The target was the chemotaxis protein CheW from Nocardioides, or possibly one domain of it. The site was a surface of strands and adjoining loops, where hydrophobic side chains lay among acidic residues and an arginine. The binder was a nanobody, and residues are numbered sequentially along each chain, without an antibody scheme. Every structure and binding outcome here was computed, not measured.

Target sequence: MTPTTHLHASPTPWVPVDVQTQYCTFAVDGLLFGVPITQVQEVLRWQPLTPVPLASEQVRGLLNLRGQIVTAVCLRRCLGRPFPDDGDPPLNVVVRSAGEAVSLLVDEVGDVVDTAGHELLPAPANLPAPVRDLLQGVVALPEAILLVLDVDRTVGVPLENPAGGTP

Starting nanobody: QVQLVETGGGLVQAGGSLRLSCATSGFDFELYSFGWYRQAPGKERELVASIRRSGRTNYADSVKGRFTISRDNAKNTISLEMNSLKPDDTAVYYCNIVLSGGIRVGNWGQGTQVTVSS

Here is the predicted structure of the unmutated complex.
Amino acid sequence: MTPTTHLHASPTPWVPVDVQTQYCTFAVDGLLFGVPITQVQEVLRWQPLTPVPLASEQVRGLLNLRGQIVTAVCLRRCLGRPFPDDGDPPLNVVVRSAGEAVSLLVDEVGDVVDTAGHELLPAPANLPAPVRDLLQGVVALPEAILLVLDVDRTVGVPLENPAGGTP
Amino acid sequence: QVQLVETGGGLVQAGGSLRLSCATSGFDFELYSFGWYRQAPGKERELVASIRRSGRTNYADSVKGRFTISRDNAKNTISLEMNSLKPDDTAVYYCNIVLSGGIRVGNWGQGTQVTVSS
């Protein structure tokens, strides 16, 4: 539950508030997701992965990004969504979580969206739990509902057992 | 940061042809799927053609066989070749990024007017 509220006198903030309303958008199984642009390192096309034996089913493998070893996490698996038989290869949305880079495998990428003037609302109770549990909230846009992904939560569970057995 | 600029519209007689072009900048073109939309006066904007990252195309029934969408990864452009034009094709045409399921995010450009006279 929200902790006790009190007035907080902050130093004079500079324009950075506007950046916190900008989201990198992407689609998984027809659902539109967003992550804050400040958490996104880069977007890459599909590339072959090095398998990780006995990793959780959400981990699809490792990729070498300019000498940095990056774990590729399948967002469809995290969300409990089925794979299409005829889909294009996924794309990599490389995000930063707790100082580490992790690739989220997604179906498609969209534009950067500015949500200024739109409120972040709690995730609706009628969303399936695997989806709802990974969201910070939702933003109602004129033409779509943006599902704002909690990056740290999304990548935290799959990576708990990097050397371990299957979940 | 995504910029798309439509050109190539004009006035043409029924049965004629036009080729629309969409110049893109500010992003890695090859990562995206695109579509051409049109909006006639008093009507909602509709997707008429799309082309995936893989090059796979899809067309609305009203234009199938007459319109051809293509992409040029070297020039970062998307084109719409329109043949056998009909007065019903009169509309402002827009290009944009396309996500599966018809989801669209981002801003629309000014578009390019296509007018087909009878």

In the starting model, D28 and E30 of the binder's CDR1 formed salt bridges with target R45, while binder L31 and Y32 lay against the strands. In CDR2, R53 hydrogen-bonded to the target's backbone. CDR3 ran along the target strand from E108 to V113.

The first round made the edits D28N/R53->D, that is, D28->N together with a charge reversal in CDR2, and the predicted outcome was a steep decline in binding. Binder N28 lost the salt bridge to target R45. Binder R53 had hydrogen-bonded to the backbone of target P89 and D107 and rested on L91, whereas aspartate only grazed L91. A short carboxylate cannot donate those hydrogen bonds, though either edit could have done the damage.

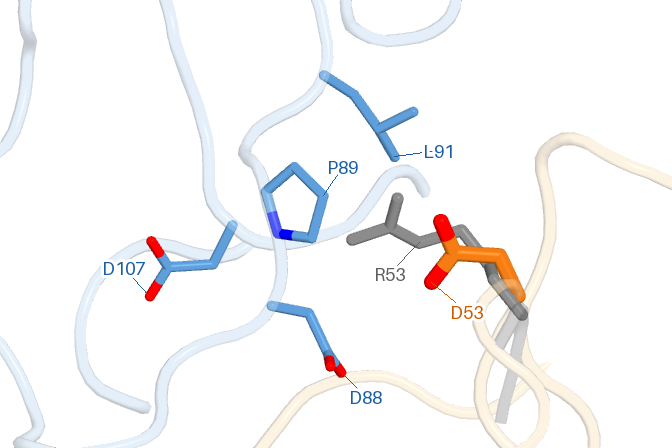
R53->D is shown with the old side chain in gray, the new one in orange, and target D88, P89, L91 and D107 in blue. Only one of the repeated predictions is pictured each time, with dashes for its possible hydrogen bonds; only those that persist from model to model count as bonds in the text.

Edited by Y32->W/L99->Y, the nanobody was expected to bind much less strongly. Binder Y32 had covered target V109 and G110, and binder L99 had met target E108 and G110. The variant could not be placed reliably on the target. Larger rings may not have fitted so close to the strand, but there were no trustworthy contacts to confirm that.

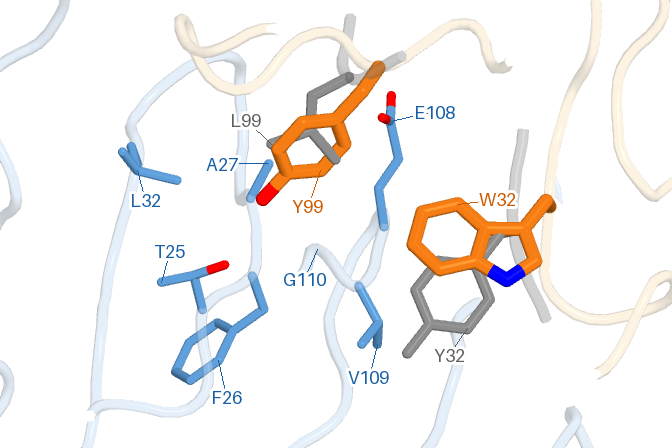
Y32->W/L99->Y is shown near target F26, L32, E108, V109 and G110.

The Y32->D/R53->L variant was compared with the starting design, and its modelled binding was judged far worse. Again no dependable pose emerged. The edits removed both the ring over target V109 and G110 and the hydrogen-bond donor to target P89 and D107, and their effects could not be separated.

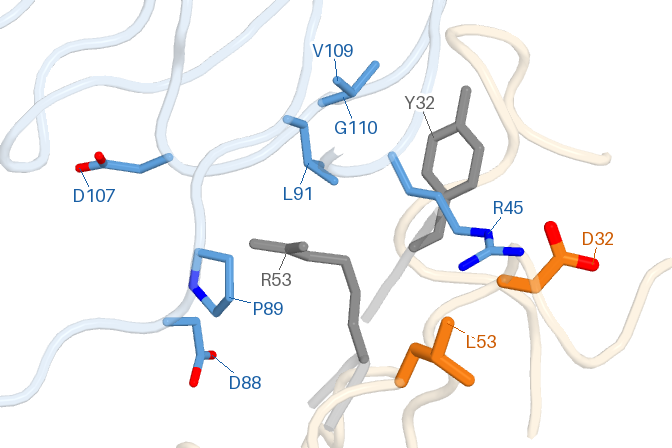
Y32->D/R53->L is shown with target P89, L91, D107, V109 and G110.

E30->D/L31->F, placed in CDR1, shifted predicted binding unfavorably. Binder D30 kept the salt bridge to target R45, and F31 added target L44 and L91 to leucine's contacts with V43 and R45. Elsewhere, binder V2 came away from target D111. The broader contact did not explain the decline, though the shorter acid or the bulky ring may have strained the fit.

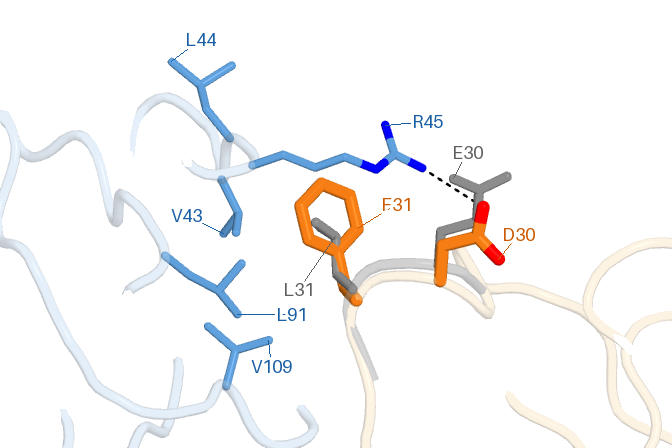
E30->D/L31->F is shown beside target V43, L44, R45, L91 and V109.

Where E30->W was made, computed affinity slipped. The tryptophan lay against target R45, but the glutamate's salt bridge to it was gone. An indole can interact well with arginine, yet here a complementary charge seemed more useful, even though binder R56 gained a salt bridge to target D86.

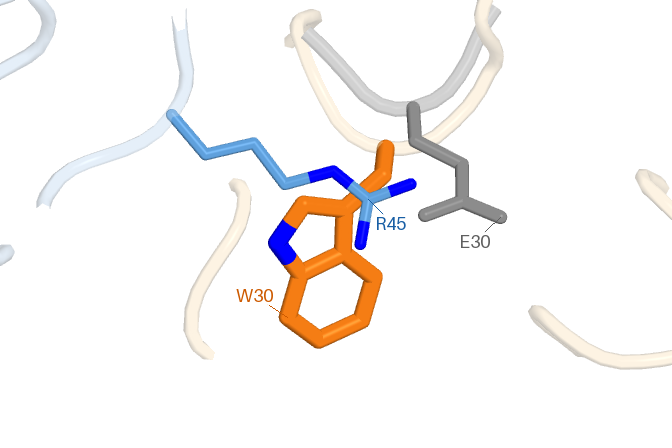
E30->W is shown next to target R45.

In the presence of R56->E, predicted binding appeared enhanced. This CDR2 arginine had only brushed target D86 and D88, and the glutamate made no lasting contact. Over in CDR3, binder R104 came to rest against target E143. The local contacts did not explain the gain, which may have been indirect. R56->E was carried forward in the best design so far.

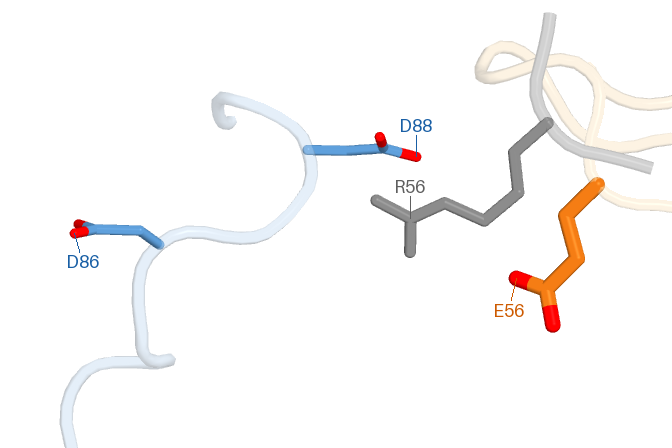
R56->E is shown with target D86 and D88.

The next round added V105->L in CDR3, and the computed outcome was a sharp decline. Leucine met target L32 and V113 just as valine had, but binder V2 lost its contact with target D111, and binder I103 lost target L32. The longer side chain probably pushed its neighbors off the surface.

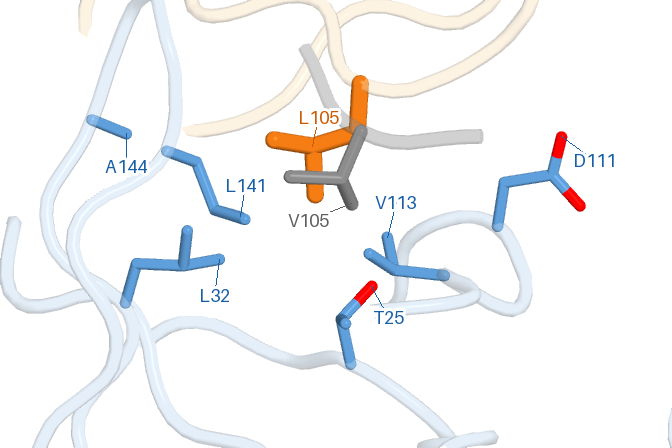
V105->L is shown among target L32, D111, V113, L141 and A144.

With G106->D, the nanobody was predicted to bind far more weakly. The CDR3 glycine had sat at the edge of contact with target D111 and V113. The variant adopted a different pose, in which the aspartate touched and hydrogen-bonded to target S56. Added bulk and negative charge near target D111 plausibly disfavored the original arrangement.

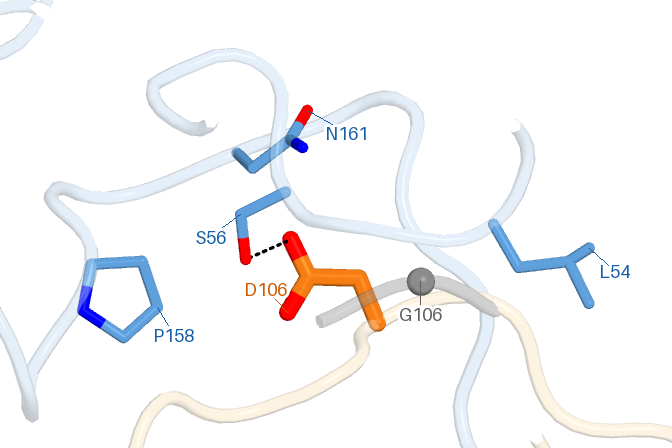
G106->D is shown near target L54, S56, P158 and N161, with the old binder laid onto the new pose.

Set against the best design so far, D28->N/S33->E was judged much worse in predicted binding. Binder D28 had paired with target R45, and binder S33 had lightly touched target E108. Neither replacement held a stable contact, and the pose changed. Repulsion between the new glutamate and target E108 may have compounded the lost salt bridge.

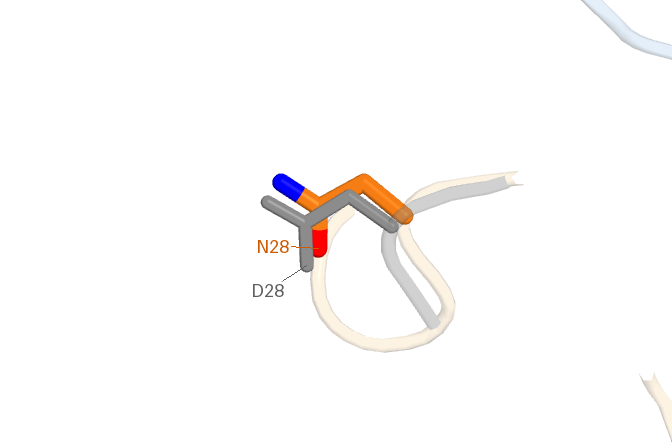
D28->N is shown with the old binder laid onto the new pose and no target residue close enough to draw.

D28->N/V105->L shifted modelled binding strongly for the worse. The salt bridge from position 28 to target R45 disappeared again. Binder L105 stayed on target L32 and V113, while binder V2, I103 and R104 lost their respective contacts with target D111, L32 and E143. Since V105->L had been very costly alone, this round said little about D28->N.

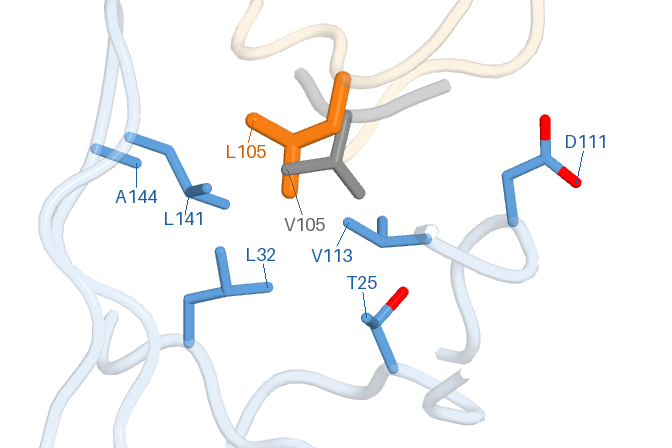
V105->L is shown with target T25, L32, D111 and V113.

Where I97->T was made, predicted affinity fell steeply. This CDR3 isoleucine had lain across target G110 and D111, but threonine scarcely reached D111. Binder V2 and R104 also lost their contacts. A glycine leaves the target's backbone exposed, and the smaller, more polar threonine probably covered it less well.

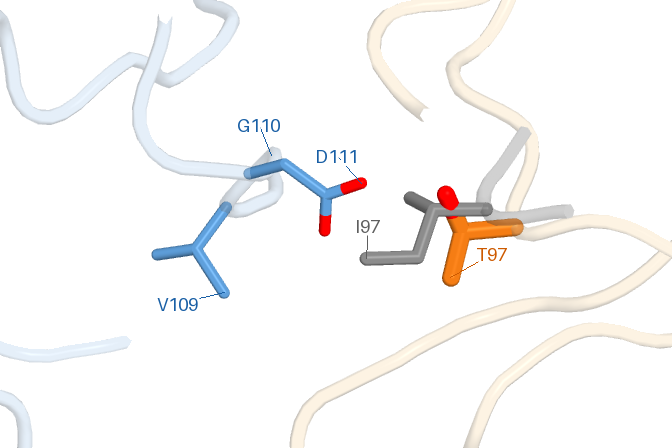
I97->T is shown against target V109, G110 and D111.

With L31->I/I103->N present, binding appeared stronger in the prediction. Binder I31 kept target V43 and R45 and also reached L91 and V109, a largely hydrophobic patch suited to a branched aliphatic side chain. In CDR3, N103 retained isoleucine's contact with target L32, added A144 and hydrogen-bonded to the backbone of target G30. Binder R104 also gained a backbone-to-backbone hydrogen bond with target E143. Neither edit was tested alone, and both joined R56->E in the best design so far.

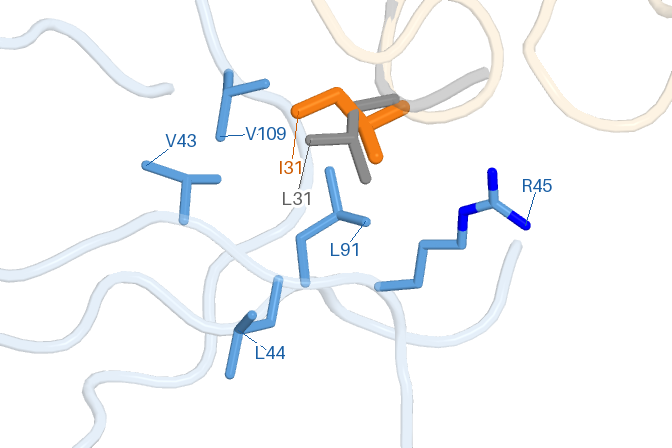
L31->I is shown among target V43, L44, R45, L91 and V109.

CDR3 then received I97->S/S100->P, and the predicted result was a large decline. Binder I97 had covered target G110 and D111, and S100 had hydrogen-bonded to target E108 through both backbone and side chain. No reliable complex was obtained. Serine offers little nonpolar surface, and proline has neither an amide hydrogen nor a hydroxyl, so either could have loosened the loop's hold.

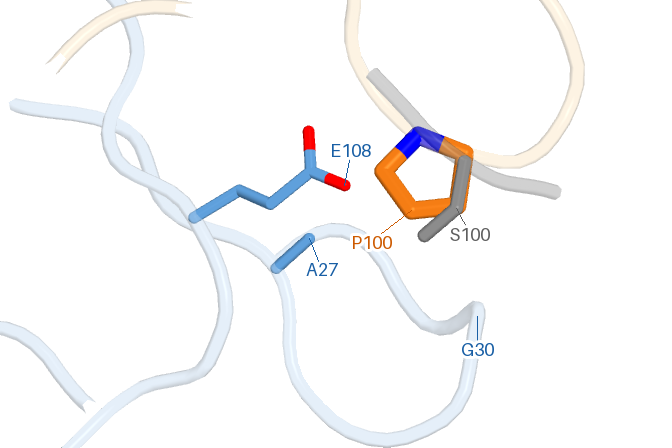
S100->P is shown near target A27, G30 and E108.

Edited by I31->V/G102->N, the binder was expected to hold the target less strongly. Binder V31 kept only target L91, giving up V43, R45 and V109. In CDR3, N102 skimmed target E143 much as glycine had. The contacts pointed to valine being too short for the patch, although the paired edit left that unproven.

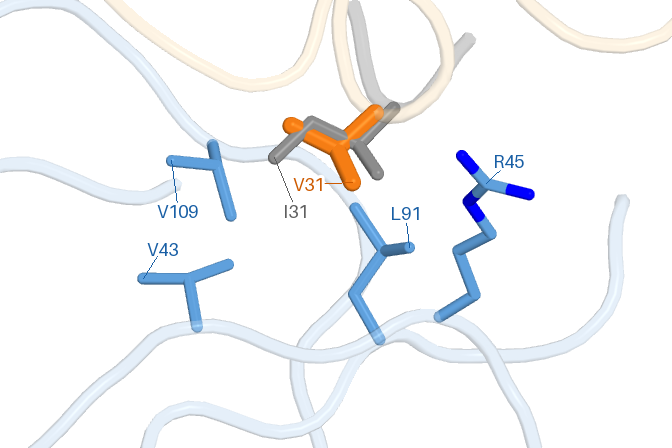
I31->V is shown with target V43, R45, L91 and V109.

The N107->Y variant was judged far worse in computed binding than the best design so far. The asparagine, at the end of CDR3, had made only glancing contact with target D111, and tyrosine found no steady partner. Binder V2 lost a backbone hydrogen bond to D111, binder I97 lost its contact there, and binder N103 lost its bond to target G30. The large ring seemed to disturb the surrounding interface.

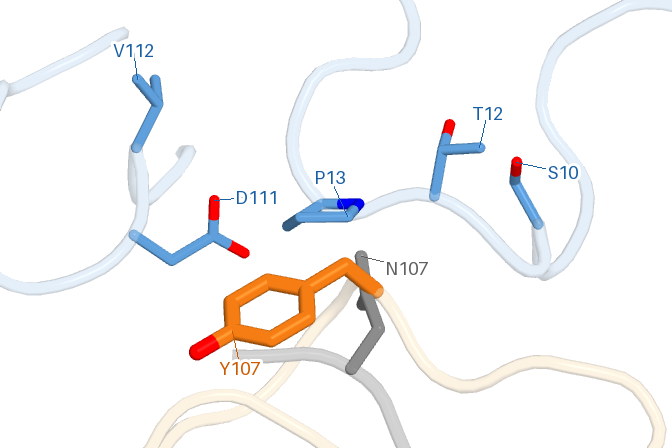
N107->Y is shown near target S10, T12, P13, D111 and V112.

D28->H/G102->Y moved predicted binding sharply downward. Histidine did not preserve the contact with target R45. Binder Y102 settled on target L32 and A144, while binder N103 lost both target L32 and its hydrogen bond to G30. The tyrosine may have displaced its neighbor, but the missing salt bridge could have mattered as much.

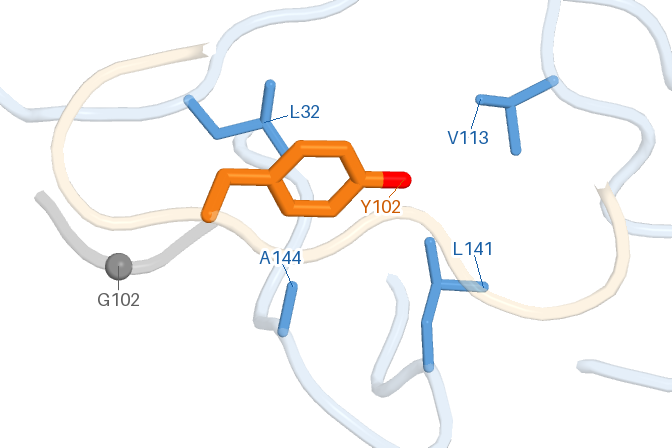
G102->Y is shown beside target L32, V113, L141 and A144.

Where L99->D was made, modelled affinity dropped heavily. The CDR3 leucine had rested on target G110, and the variant had no credible placement. A carboxylate here would probably have been partly buried close to target E108, paying for both lost hydration and charge repulsion.

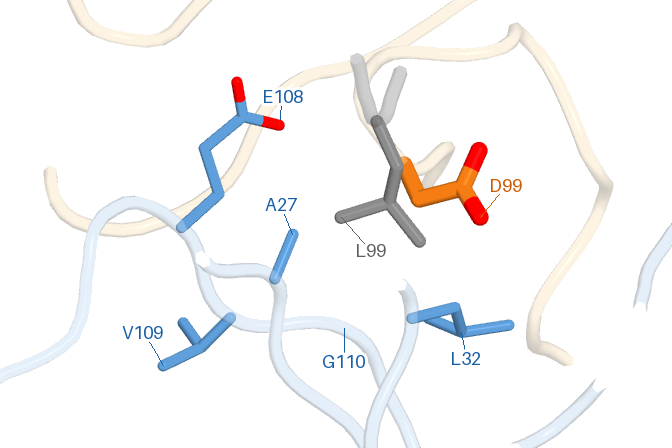
L99->D is shown with target A27, L32, E108, V109 and G110.

In the presence of L99->I, predicted binding appeared improved. Whereas leucine had leaned on target G110, isoleucine contacted target F26, A27, L32, E108 and V109. The two are the same size, so branching nearer the backbone probably suited this mostly nonpolar surface better. Binder S100 also gained contact with target G30. The improvement came despite lost hydrogen bonds from binder V2 and N103, a lost salt bridge from binder R52 to target D88, and binder E44 approaching the like-charged target E143. The edit was kept.

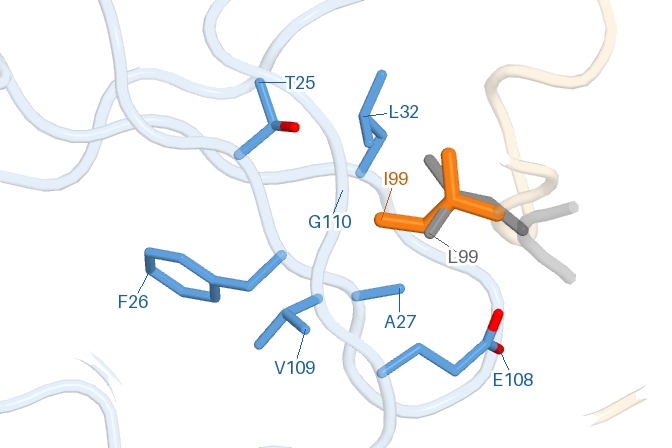
L99->I is shown among target F26, A27, L32, E108, V109 and G110.

The best design overall carried L31->I/R56->E/L99->I/I103->N. Its predicted binding was far better than that of the starting nanobody, and its interface was modelled with confidence.

Final nanobody: QVQLVETGGGLVQAGGSLRLSCATSGFDFEIYSFGWYRQAPGKERELVASIRRSGETNYADSVKGRFTISRDNAKNTISLEMNSLKPDDTAVYYCNIVISGGNRVGNWGQGTQVTVSS

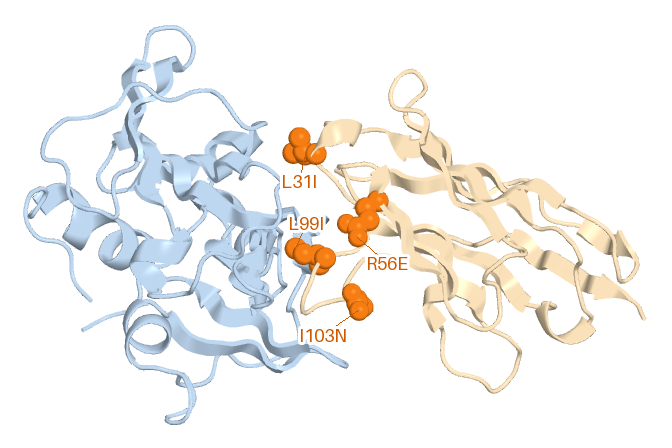
The whole final complex is shown with the target in pale blue, the binder in pale orange and the side chains that differ from the start as orange spheres.

The predictions favored a binder that fitted branched hydrophobic side chains closely to the target's strands. In CDR3, that meant I97 over target G110 and D111, I99 against target F26, A27, L32 and V109, and V105 on target V113 and L141. In CDR1, I31 spanned target V43, L91 and V109, though its benefit was seen only together with binder N103.

Around that core, the favored design held acids at binder 28 and 30 for target R45, with the clearer evidence at 30. Binder R53 donated hydrogen bonds to the backbone of target P89 and D107, and binder Y32 covered target V109 and G110. Binder S100, R104 and N107 made polar contacts with target E108, E143 and D111, respectively. Of these five binder residues, only N107 was edited alone. Glutamate was preferred to arginine at binder 56, for no evident local reason.

The predictions disfavored extra bulk at binder 105 and 107, a smaller polar residue at 97, and aspartate at 99 or 106, next to the target's acidic strand. Above all they favored the matching shape at each hydrophobic position, down to the difference between leucine and isoleucine.